Researcher: This site sets acidic helical surface beside a loop of oily side chains and exposed backbone, with arginines nearby. How does an antibody satisfy such mixed chemistry? The target is acyl carrier protein from Sarumanvirus, and the binder is an Fv.

Target: MNNVASRILGILSTELDLEPEHLSVDHSFHFSEFETALDDEFDLLSGAVVYEFMSVRDMASRIERVLA

Starting heavy (HC) and light (LC) chains: VH: QVQLVQSGGEVKKPGASVKVSCKASGYTFTDYIISWVRQAPGQGLEWMGWINPSKGTTNYEQKFQGRVTMTTDTSTGTAYMELRSLTSDDTAVYYCARIPRLSRGGPDLIGRVVWGQGTTVTVSS VL: DIQLTQSPDSLAVSLGERATINCKSSQSLTDEEVDKSYIAWYQQKPGQPPKLLIYWGSTRASGVPDRFSGSGSGTDFTLTISSLQAEDVAVYYCQQYWTRKLTFGGGTKVDIK

Backbone model:
Amino acid sequence: MNNVASRILGILSTELDLEPEHLSVDHSFHFSEFETALDDEFDLLSGAVVYEFMSVRDMASRIERVLA
Amino acid sequence: QVQLVQSGGEVKKPGASVKVSCKASGYTFTDYIISWVRQAPGQGLEWMGWINPSKGTTNYEQKFQGRVTMTTDTSTGTAYMELRSLTSDDTAVYYCARIPRLSRGGPDLIGRVVWGQGTTVTVSS
Amino acid sequence: DIQLTQSPDSLAVSLGERATINCKSSQSLTDEEVDKSYIAWYQQKPGQPPKLLIYWGSTRASGVPDRFSGSGSGTDFTLTISSLQAEDVAVYYCQQYWTRKLTFGGGTKVDIK
């Protein structure tokens, strides 16, 4: 299932102090603000993901590729 | 200033194990991944795996799965790679390299890779 | 998973002439939305560890002469040495970081003709 997207939403819920029902995979964020949390969760190497403003869905797709 | 200093060369018999150390200095050890790469005589570079010192998590190349163990000692800033059940095909120079983690700076992070000097492991009967 | 095939295996080029090294990936290494290719190039001389030359497909690492350039996209990538110098005699490797399995190509030896 969509395990990576759920983990990203969990990070955002924690970092932004928001209830999960207030977040959607179609919401967009500057993921550079969450680099440490994403790295801690997924063991991302430098340069493995280029952070720009994008939806959770798009970021999940990029992380899924790195983890493949 | 940043240095990765590896342990000295080793001669091993088939069936034995080897544990190579990689002592890091000049930076915050847990901010970087340690990757291990080997090179048999006259051959190309072969990625073996990496370890994230802050979490102890590893990612091994399938060829080495079950034969390799990568560890760190964060108190000394030292990474280790142990390879078991050695054969002559494991004769190589073994390198450690630090690779920046995503959370450690701007877009040129890959450019901050640093290599150890290499450790020669010879497996012969 | 991702295999990198370099060609040629070895190359002899006259001093001052162009050397061209190719790297072909079994799958795309280019994120077209951000126009980034997840490939690096290394130079290795005998008895030395590898030295990073190029990353992101075309970005030169600090201190690398501008005669070294990287190009390509998708599955096909090229390292070019525009005017070969004596100190460029080495083996050259591509490396992918599209995934966190950091595999290398087989290498291309460059010699002076």

Modeller: Every structure and change in binding here is computed, not measured. Numbering runs sequentially along each chain, and residues without HC or LC belong to the target. Each candidate is built on the incumbent, the best design so far, and compared with it.

Researcher: HC Pro100, in CDR-H3, forms a backbone-to-backbone hydrogen bond with Ser46 in the target's loop. Is the interaction likely to be reinforced by HC Pro100 to Asn?

Modeller: No, it is predicted to be undermined, and no reliable pose emerges. Proline restricts the backbone, so its ring may hold CDR-H3 in a shape that meets Ser46.

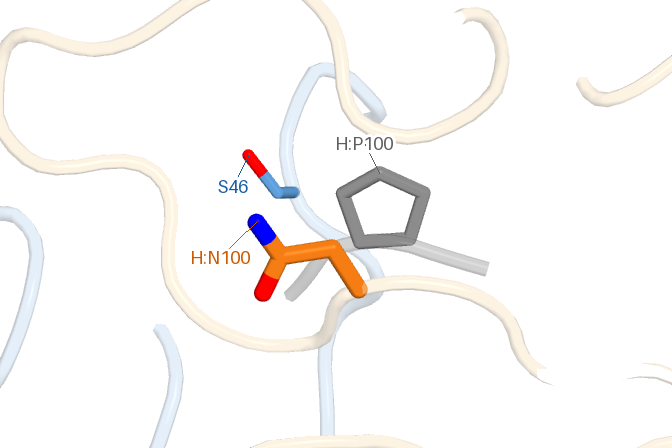
HC Pro100 to Asn beside Ser46, with the old side chain gray, the new one orange and the target blue. Each close-up shows one of several predicted models, with close polar atoms joined by dashes; the discussion ignores those that don't recur across predictions.

Researcher: HC Arg101 forms salt bridges with Asp39 and Asp40, while HC Ser103 rests on Glu35 and Thr36 and hydrogen-bonds to Asp39. Does combining HC Arg101 to Phe with HC Ser103 to Gln help or hurt?

Modeller: It hurts predicted binding, and the placement becomes uncertain. Phenylalanine cannot balance the acidic helix's charge, and glutamine may crowd it, but either substitution could be responsible.

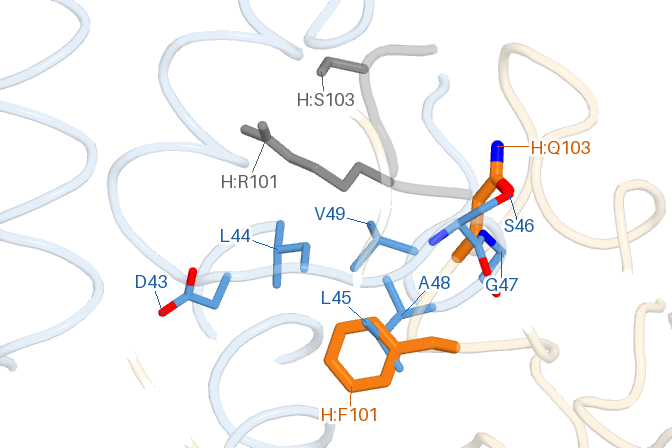
HC Arg101 to Phe and HC Ser103 to Gln, shown with the loop from Asp43 to Val49.

Researcher: HC Leu102 lies against Asp39, Leu44 and Tyr51, and HC Arg104 grazes Thr36. Is the candidate with HC Leu102 to Val and HC Arg104 to Tyr predicted to bind more strongly?

Modeller: No, it appears comparable. The valine only brushes Ser46, and the tyrosine finds no lasting partner. HC Trp50 also loses Leu45, and HC Arg101 its bridge to Asp39. The contacts don't explain why these losses are tolerated. The incumbent stays.

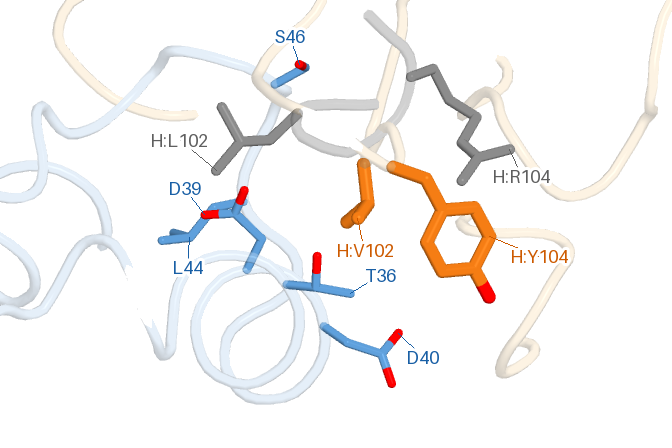
HC Leu102 to Val and HC Arg104 to Tyr, with Thr36, Asp39, Leu44 and Ser46.

Researcher: HC Gly105, further along CDR-H3, has no steady target contact. Does HC Gly105 to Ala represent an improvement?

Modeller: No, predicted binding is neither better nor worse. Alanine makes no steady contact either, so there seems to be room for a methyl group but nothing for it to meet. Glycine stays.

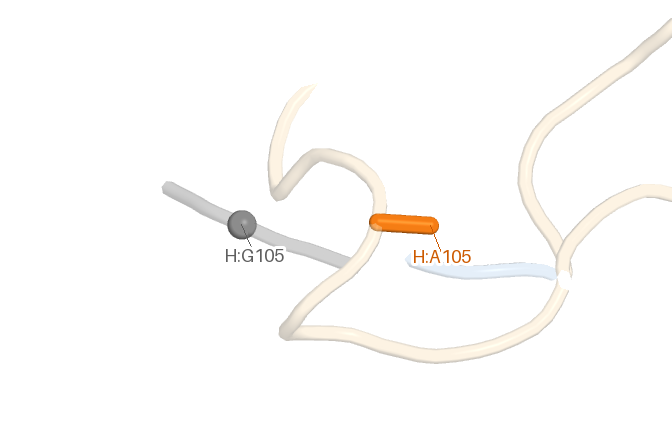
HC Gly105 to Ala, with no target residue near enough to draw.

Researcher: LC Val34, in CDR-L1, contacts Val50 and Glu52. LC Arg100, in CDR-L3, packs against Val66 and Leu67 and hydrogen-bonds to the backbones of Phe42 and Val66. Are LC Val34 to Asn and LC Arg100 to Trp likely to reinforce the interaction?

Modeller: No, together they likely undermine it, and the prediction settles on no clear arrangement. Asparagine puts a polar group against oily Val50, while rigid tryptophan may fit poorly where a flexible side chain reaches backbone. Their effects cannot be separated.

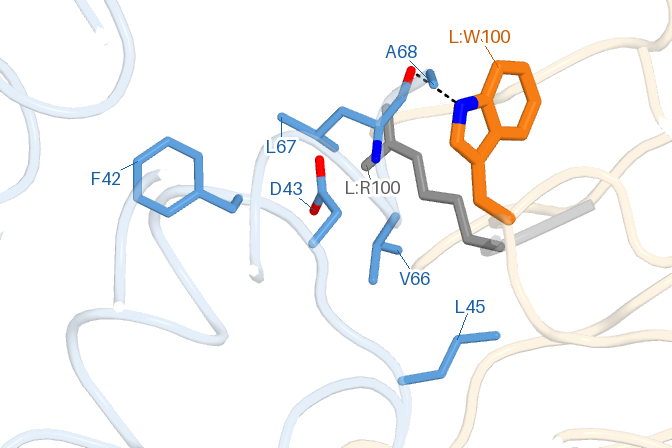
LC Arg100 to Trp, with Phe42, Asp43, Leu45, Val66 and Leu67.

Researcher: LC Tyr38 sits against Ala48. LC Trp98 lies against Arg65 and hydrogen-bonds to it through its own backbone. Does LC Tyr38 to Thr with LC Trp98 to Phe help or hurt?

Modeller: It is predicted to hurt, leaving no trustworthy pose. Both side chains shrink, so the pair may remove aromatic surface that supports the target's loop and Arg65.

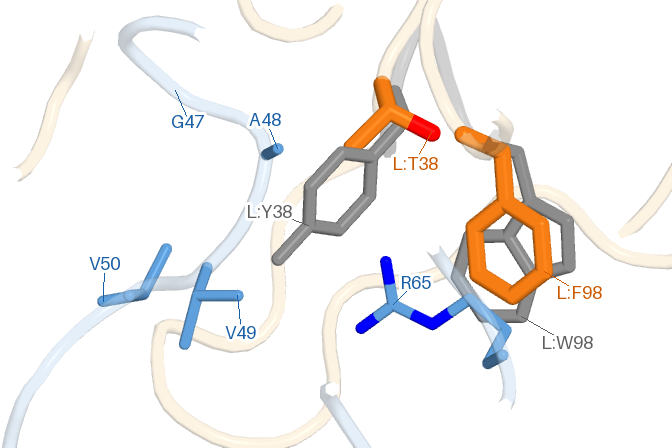
LC Tyr38 to Thr and LC Trp98 to Phe, with Gly47 through Val50 and Arg65.

Researcher: Take LC Arg100 again, with its contacts to Phe42, Val66 and Leu67. Is the candidate with only LC Arg100 to Gln predicted to bind more strongly?

Modeller: Yes, it appears to bind far more strongly, and it becomes the incumbent. Glutamine keeps the backbone bond to Val66, hydrogen-bonds to the backbones of Asp43 and Leu45, and nestles against Leu44, Leu45 and Val66. Its amide can both donate and accept hydrogen bonds, which probably suits exposed backbone without burying a charge among oily residues.

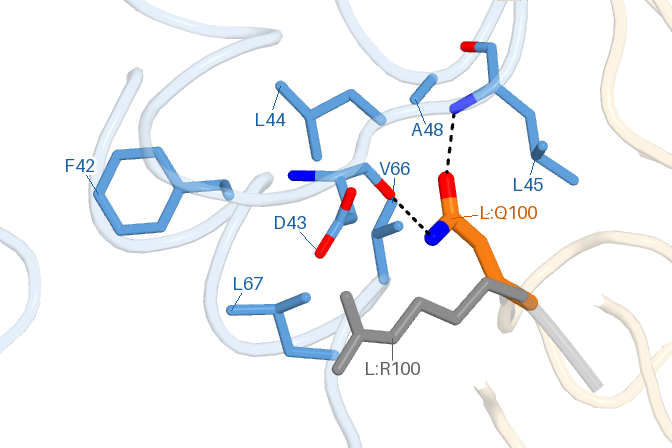
LC Arg100 to Gln, with Phe42 through Leu45, Val66 and Leu67.

Researcher: HC Arg101 now presses against Asp39 while bridging to Asp39 and Asp40. Does HC Arg101 to Asn represent an improvement?

Modeller: No, it is a large predicted regression, with no dependable pose. This time the substitution stands alone. Asparagine is short and neutral, so arginine's reach and charge probably matter at the acidic helix, consistent with the earlier phenylalanine candidate.

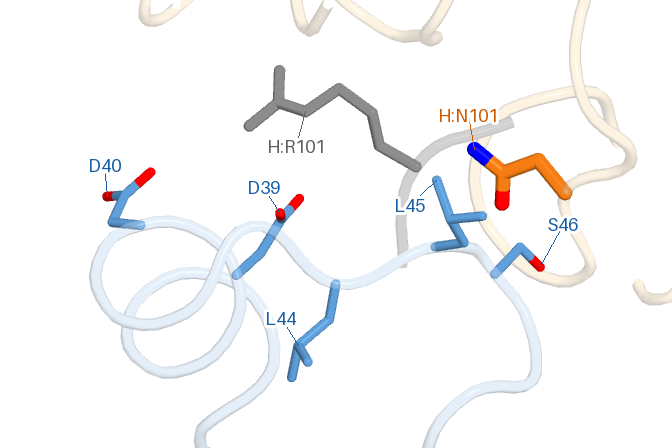
HC Arg101 to Asn, with Asp39, Asp40 and Leu44 through Ser46.

Researcher: HC Arg112 has no steady target contact. LC Glu33 forms a salt bridge with Arg62 but lies near the like charge of Asp58. Is the interaction likely to be reinforced by HC Arg112 to Glu with LC Glu33 to Pro?

Modeller: Yes, it is predicted to be reinforced, and both carry forward. The new glutamate has no steady contact, and the proline just grazes Arg62. Relieving repulsion from Asp58 may outweigh the lost bridge, or proline may steady CDR-L1. An indirect effect of the HC substitution is also possible.

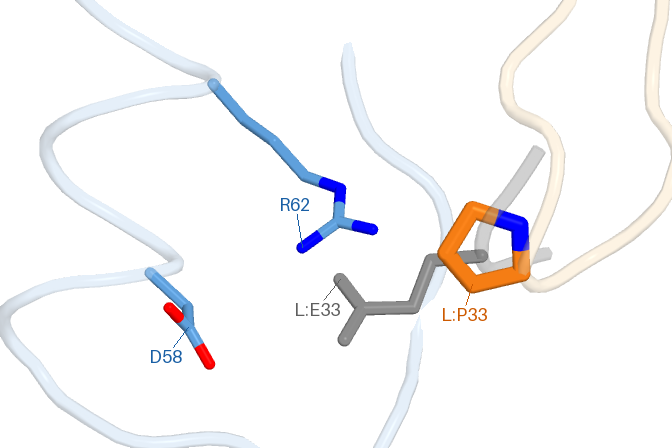
LC Glu33 to Pro, with Asp58 and Arg62.

Researcher: HC Thr57, in CDR-H2, hydrogen-bonds to Asp43. HC Ser103 fits against Thr36 and Asp39, bonding to Asp39 through both side chain and backbone. Does HC Thr57 to Arg with HC Ser103 to Asn help or hurt?

Modeller: It hurts, by prediction. The arginine gains a salt bridge with Asp43 and a hydrogen bond to Asp40's backbone, but HC Lys55 loses its own bridge to Asp43. The asparagine only skims the helix. One bridge seems merely to replace another while the serine's bonds disappear, though neither substitution is isolated.

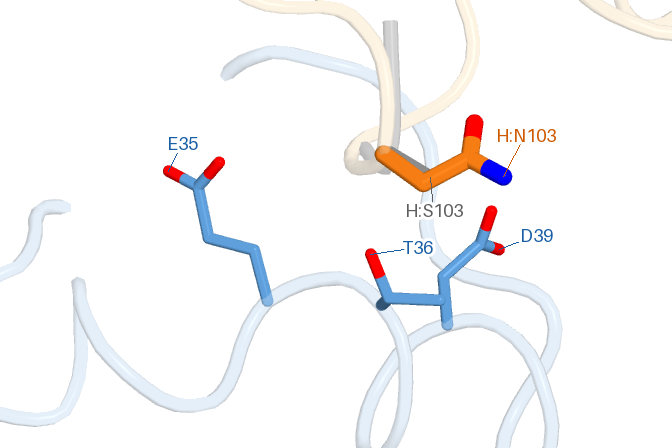
HC Ser103 to Asn, with Glu35, Thr36 and Asp39.

Researcher: HC Arg104 has no lasting target contact in this incumbent. Is the HC Arg104 to Gly candidate predicted to bind more strongly?

Modeller: No, it appears to bind more weakly. Glycine brushes Glu35 and neighboring contacts shift, with HC Arg101 losing its packing and salt bridge with Asp39. Added flexibility may unsettle CDR-H3. The earlier tyrosine candidate loses that bridge too without a predicted cost, so the explanation is tentative.

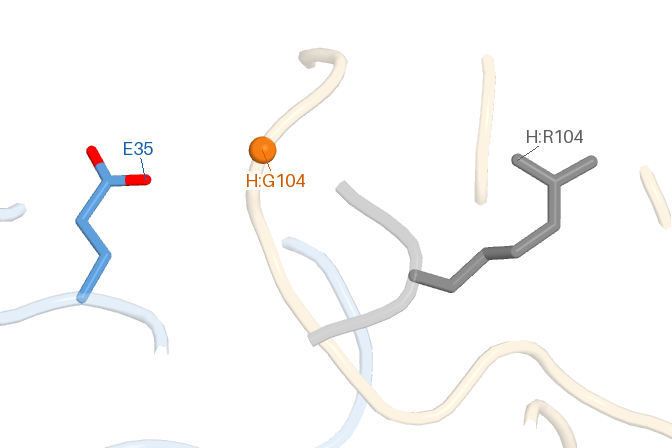
HC Arg104 to Gly, with Glu35.

Researcher: HC Gly106 hydrogen-bonds to Ser46 through its backbone. Does HC Gly106 to Gln represent an improvement?

Modeller: No, the prediction is a regression. Glutamine makes no steady contact, and HC Arg101 and HC Ser103 lose packing against the acidic helix. Glycine may permit a turn that a larger residue distorts.

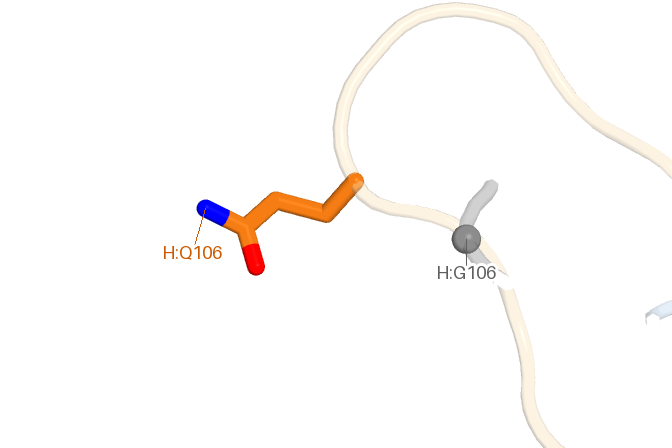
HC Gly106 to Gln, with no target residue within drawing range.

Researcher: HC Leu109, also in CDR-H3, only lightly touches Ser46. Is HC Leu109 to Ile likely to reinforce the interaction?

Modeller: No, it likely undermines it. Isoleucine touches Ser46 just as lightly, so the contacts offer no explanation. Branching next to the backbone might constrain the loop unfavorably.

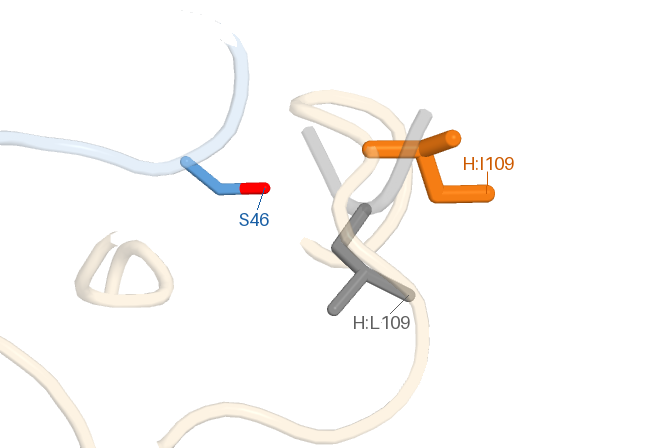
HC Leu109 to Ile, with Ser46.

Researcher: HC Leu109 still grazes Ser46, and LC Pro33 grazes Arg62. Does HC Leu109 to Gly with LC Pro33 to Tyr help or hurt?

Modeller: It helps predicted binding, and this candidate becomes the incumbent. The tyrosine lies against Glu52 and Met54 and hydrogen-bonds to Phe53's backbone. The glycine remains marginal, but HC Pro100 and HC Arg101 gain backbone bonds to Ser46, and HC Trp50 gains packing on Leu45, while HC Lys55 loses its Asp43 bridge. Tyrosine plausibly extends the interface while glycine lets CDR-H3 settle, so the credit goes to the pair.

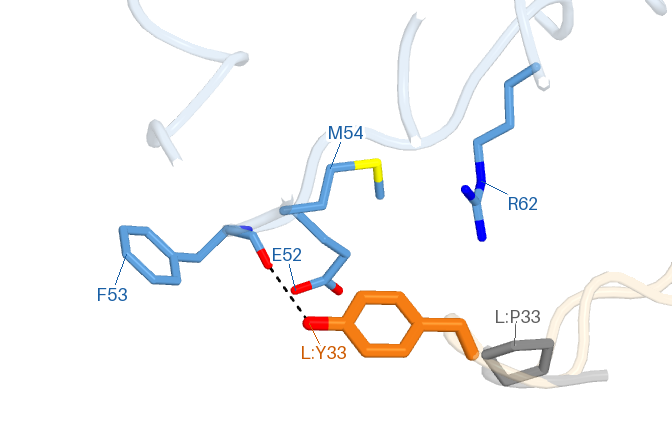
LC Pro33 to Tyr, with Glu52, Phe53, Met54 and Arg62.

Researcher: HC Leu102 now contacts Asp39, Leu44, Ser46 and Tyr51, with a backbone bond to Leu44, and HC Gly106 bonds to Ser46. Is the candidate with HC Leu102 to Ala and HC Gly106 to Lys predicted to bind more strongly?

Modeller: No, it appears to bind more weakly. Both backbone bonds survive, but alanine no longer reaches Ser46 or Tyr51, and HC Pro100 and HC Arg101 lose their added Ser46 bonds. New contacts, including a bridge from HC Arg104 to Asp40, apparently don't compensate. Lost packing or an altered turn could be responsible.

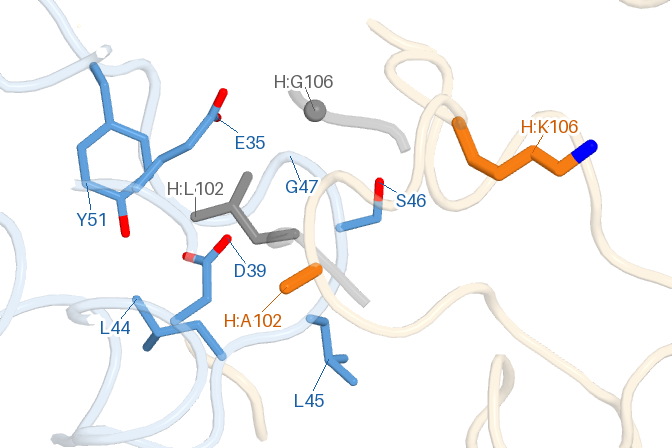
HC Leu102 to Ala and HC Gly106 to Lys, with Asp39, Leu44, Ser46 and Tyr51.

Researcher: Which design comes out best overall?

Modeller: The one carrying HC Leu109 to Gly, HC Arg112 to Glu, LC Glu33 to Tyr and LC Arg100 to Gln. It is predicted to bind far better than the start, with a confidently modelled interface.

Final sequences: VH: QVQLVQSGGEVKKPGASVKVSCKASGYTFTDYIISWVRQAPGQGLEWMGWINPSKGTTNYEQKFQGRVTMTTDTSTGTAYMELRSLTSDDTAVYYCARIPRLSRGGPDGIGEVVWGQGTTVTVSS VL: DIQLTQSPDSLAVSLGERATINCKSSQSLTDEYVDKSYIAWYQQKPGQPPKLLIYWGSTRASGVPDRFSGSGSGTDFTLTISSLQAEDVAVYYCQQYWTQKLTFGGGTKVDIK

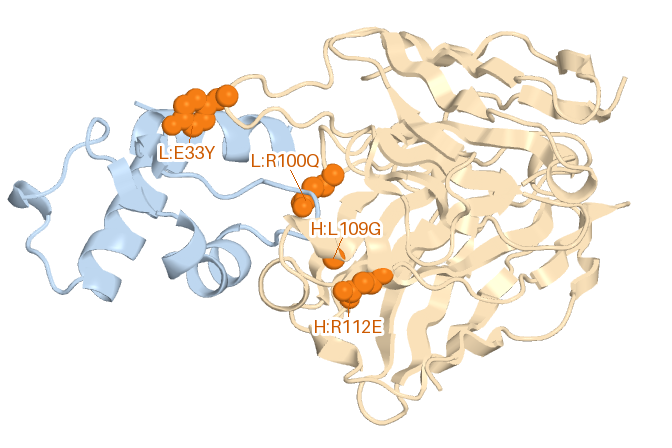
The final complex, with the target pale blue, the binder pale orange and side chains that differ from the start as orange spheres.

Researcher: What does this target want from a binder?

Modeller: The predictions favor a long, positive side chain at HC 101 facing Asp39 and Asp40, and a neutral amide at LC 100 bonding to the backbones of Asp43 and Leu45. Single substitutions support both. Paired substitutions suggest small, polar HC Ser103 against the helix, aliphatic bulk at HC 102, and LC Tyr33 reaching Glu52 through Met54.

Around these, the favored design covers Leu45 with HC Ile33, HC Trp50 and LC Leu102, meets Asp43 with polar HC Asn52 and HC Thr57, and sets LC Tyr38 and LC Trp98 against Arg65. CDR-H3 seems to need a shape that presents its backbone to Ser46, favoring HC Pro100 and HC Gly106.

The predictions argue against neutralizing HC Arg101, putting glycine at HC 104 or isoleucine at HC 109, and shrinking those LC aromatics together. They also caution against adding charge merely because the target is acidic: candidates that gain a salt bridge can still fare worse when nearby packing and hydrogen bonds are lost.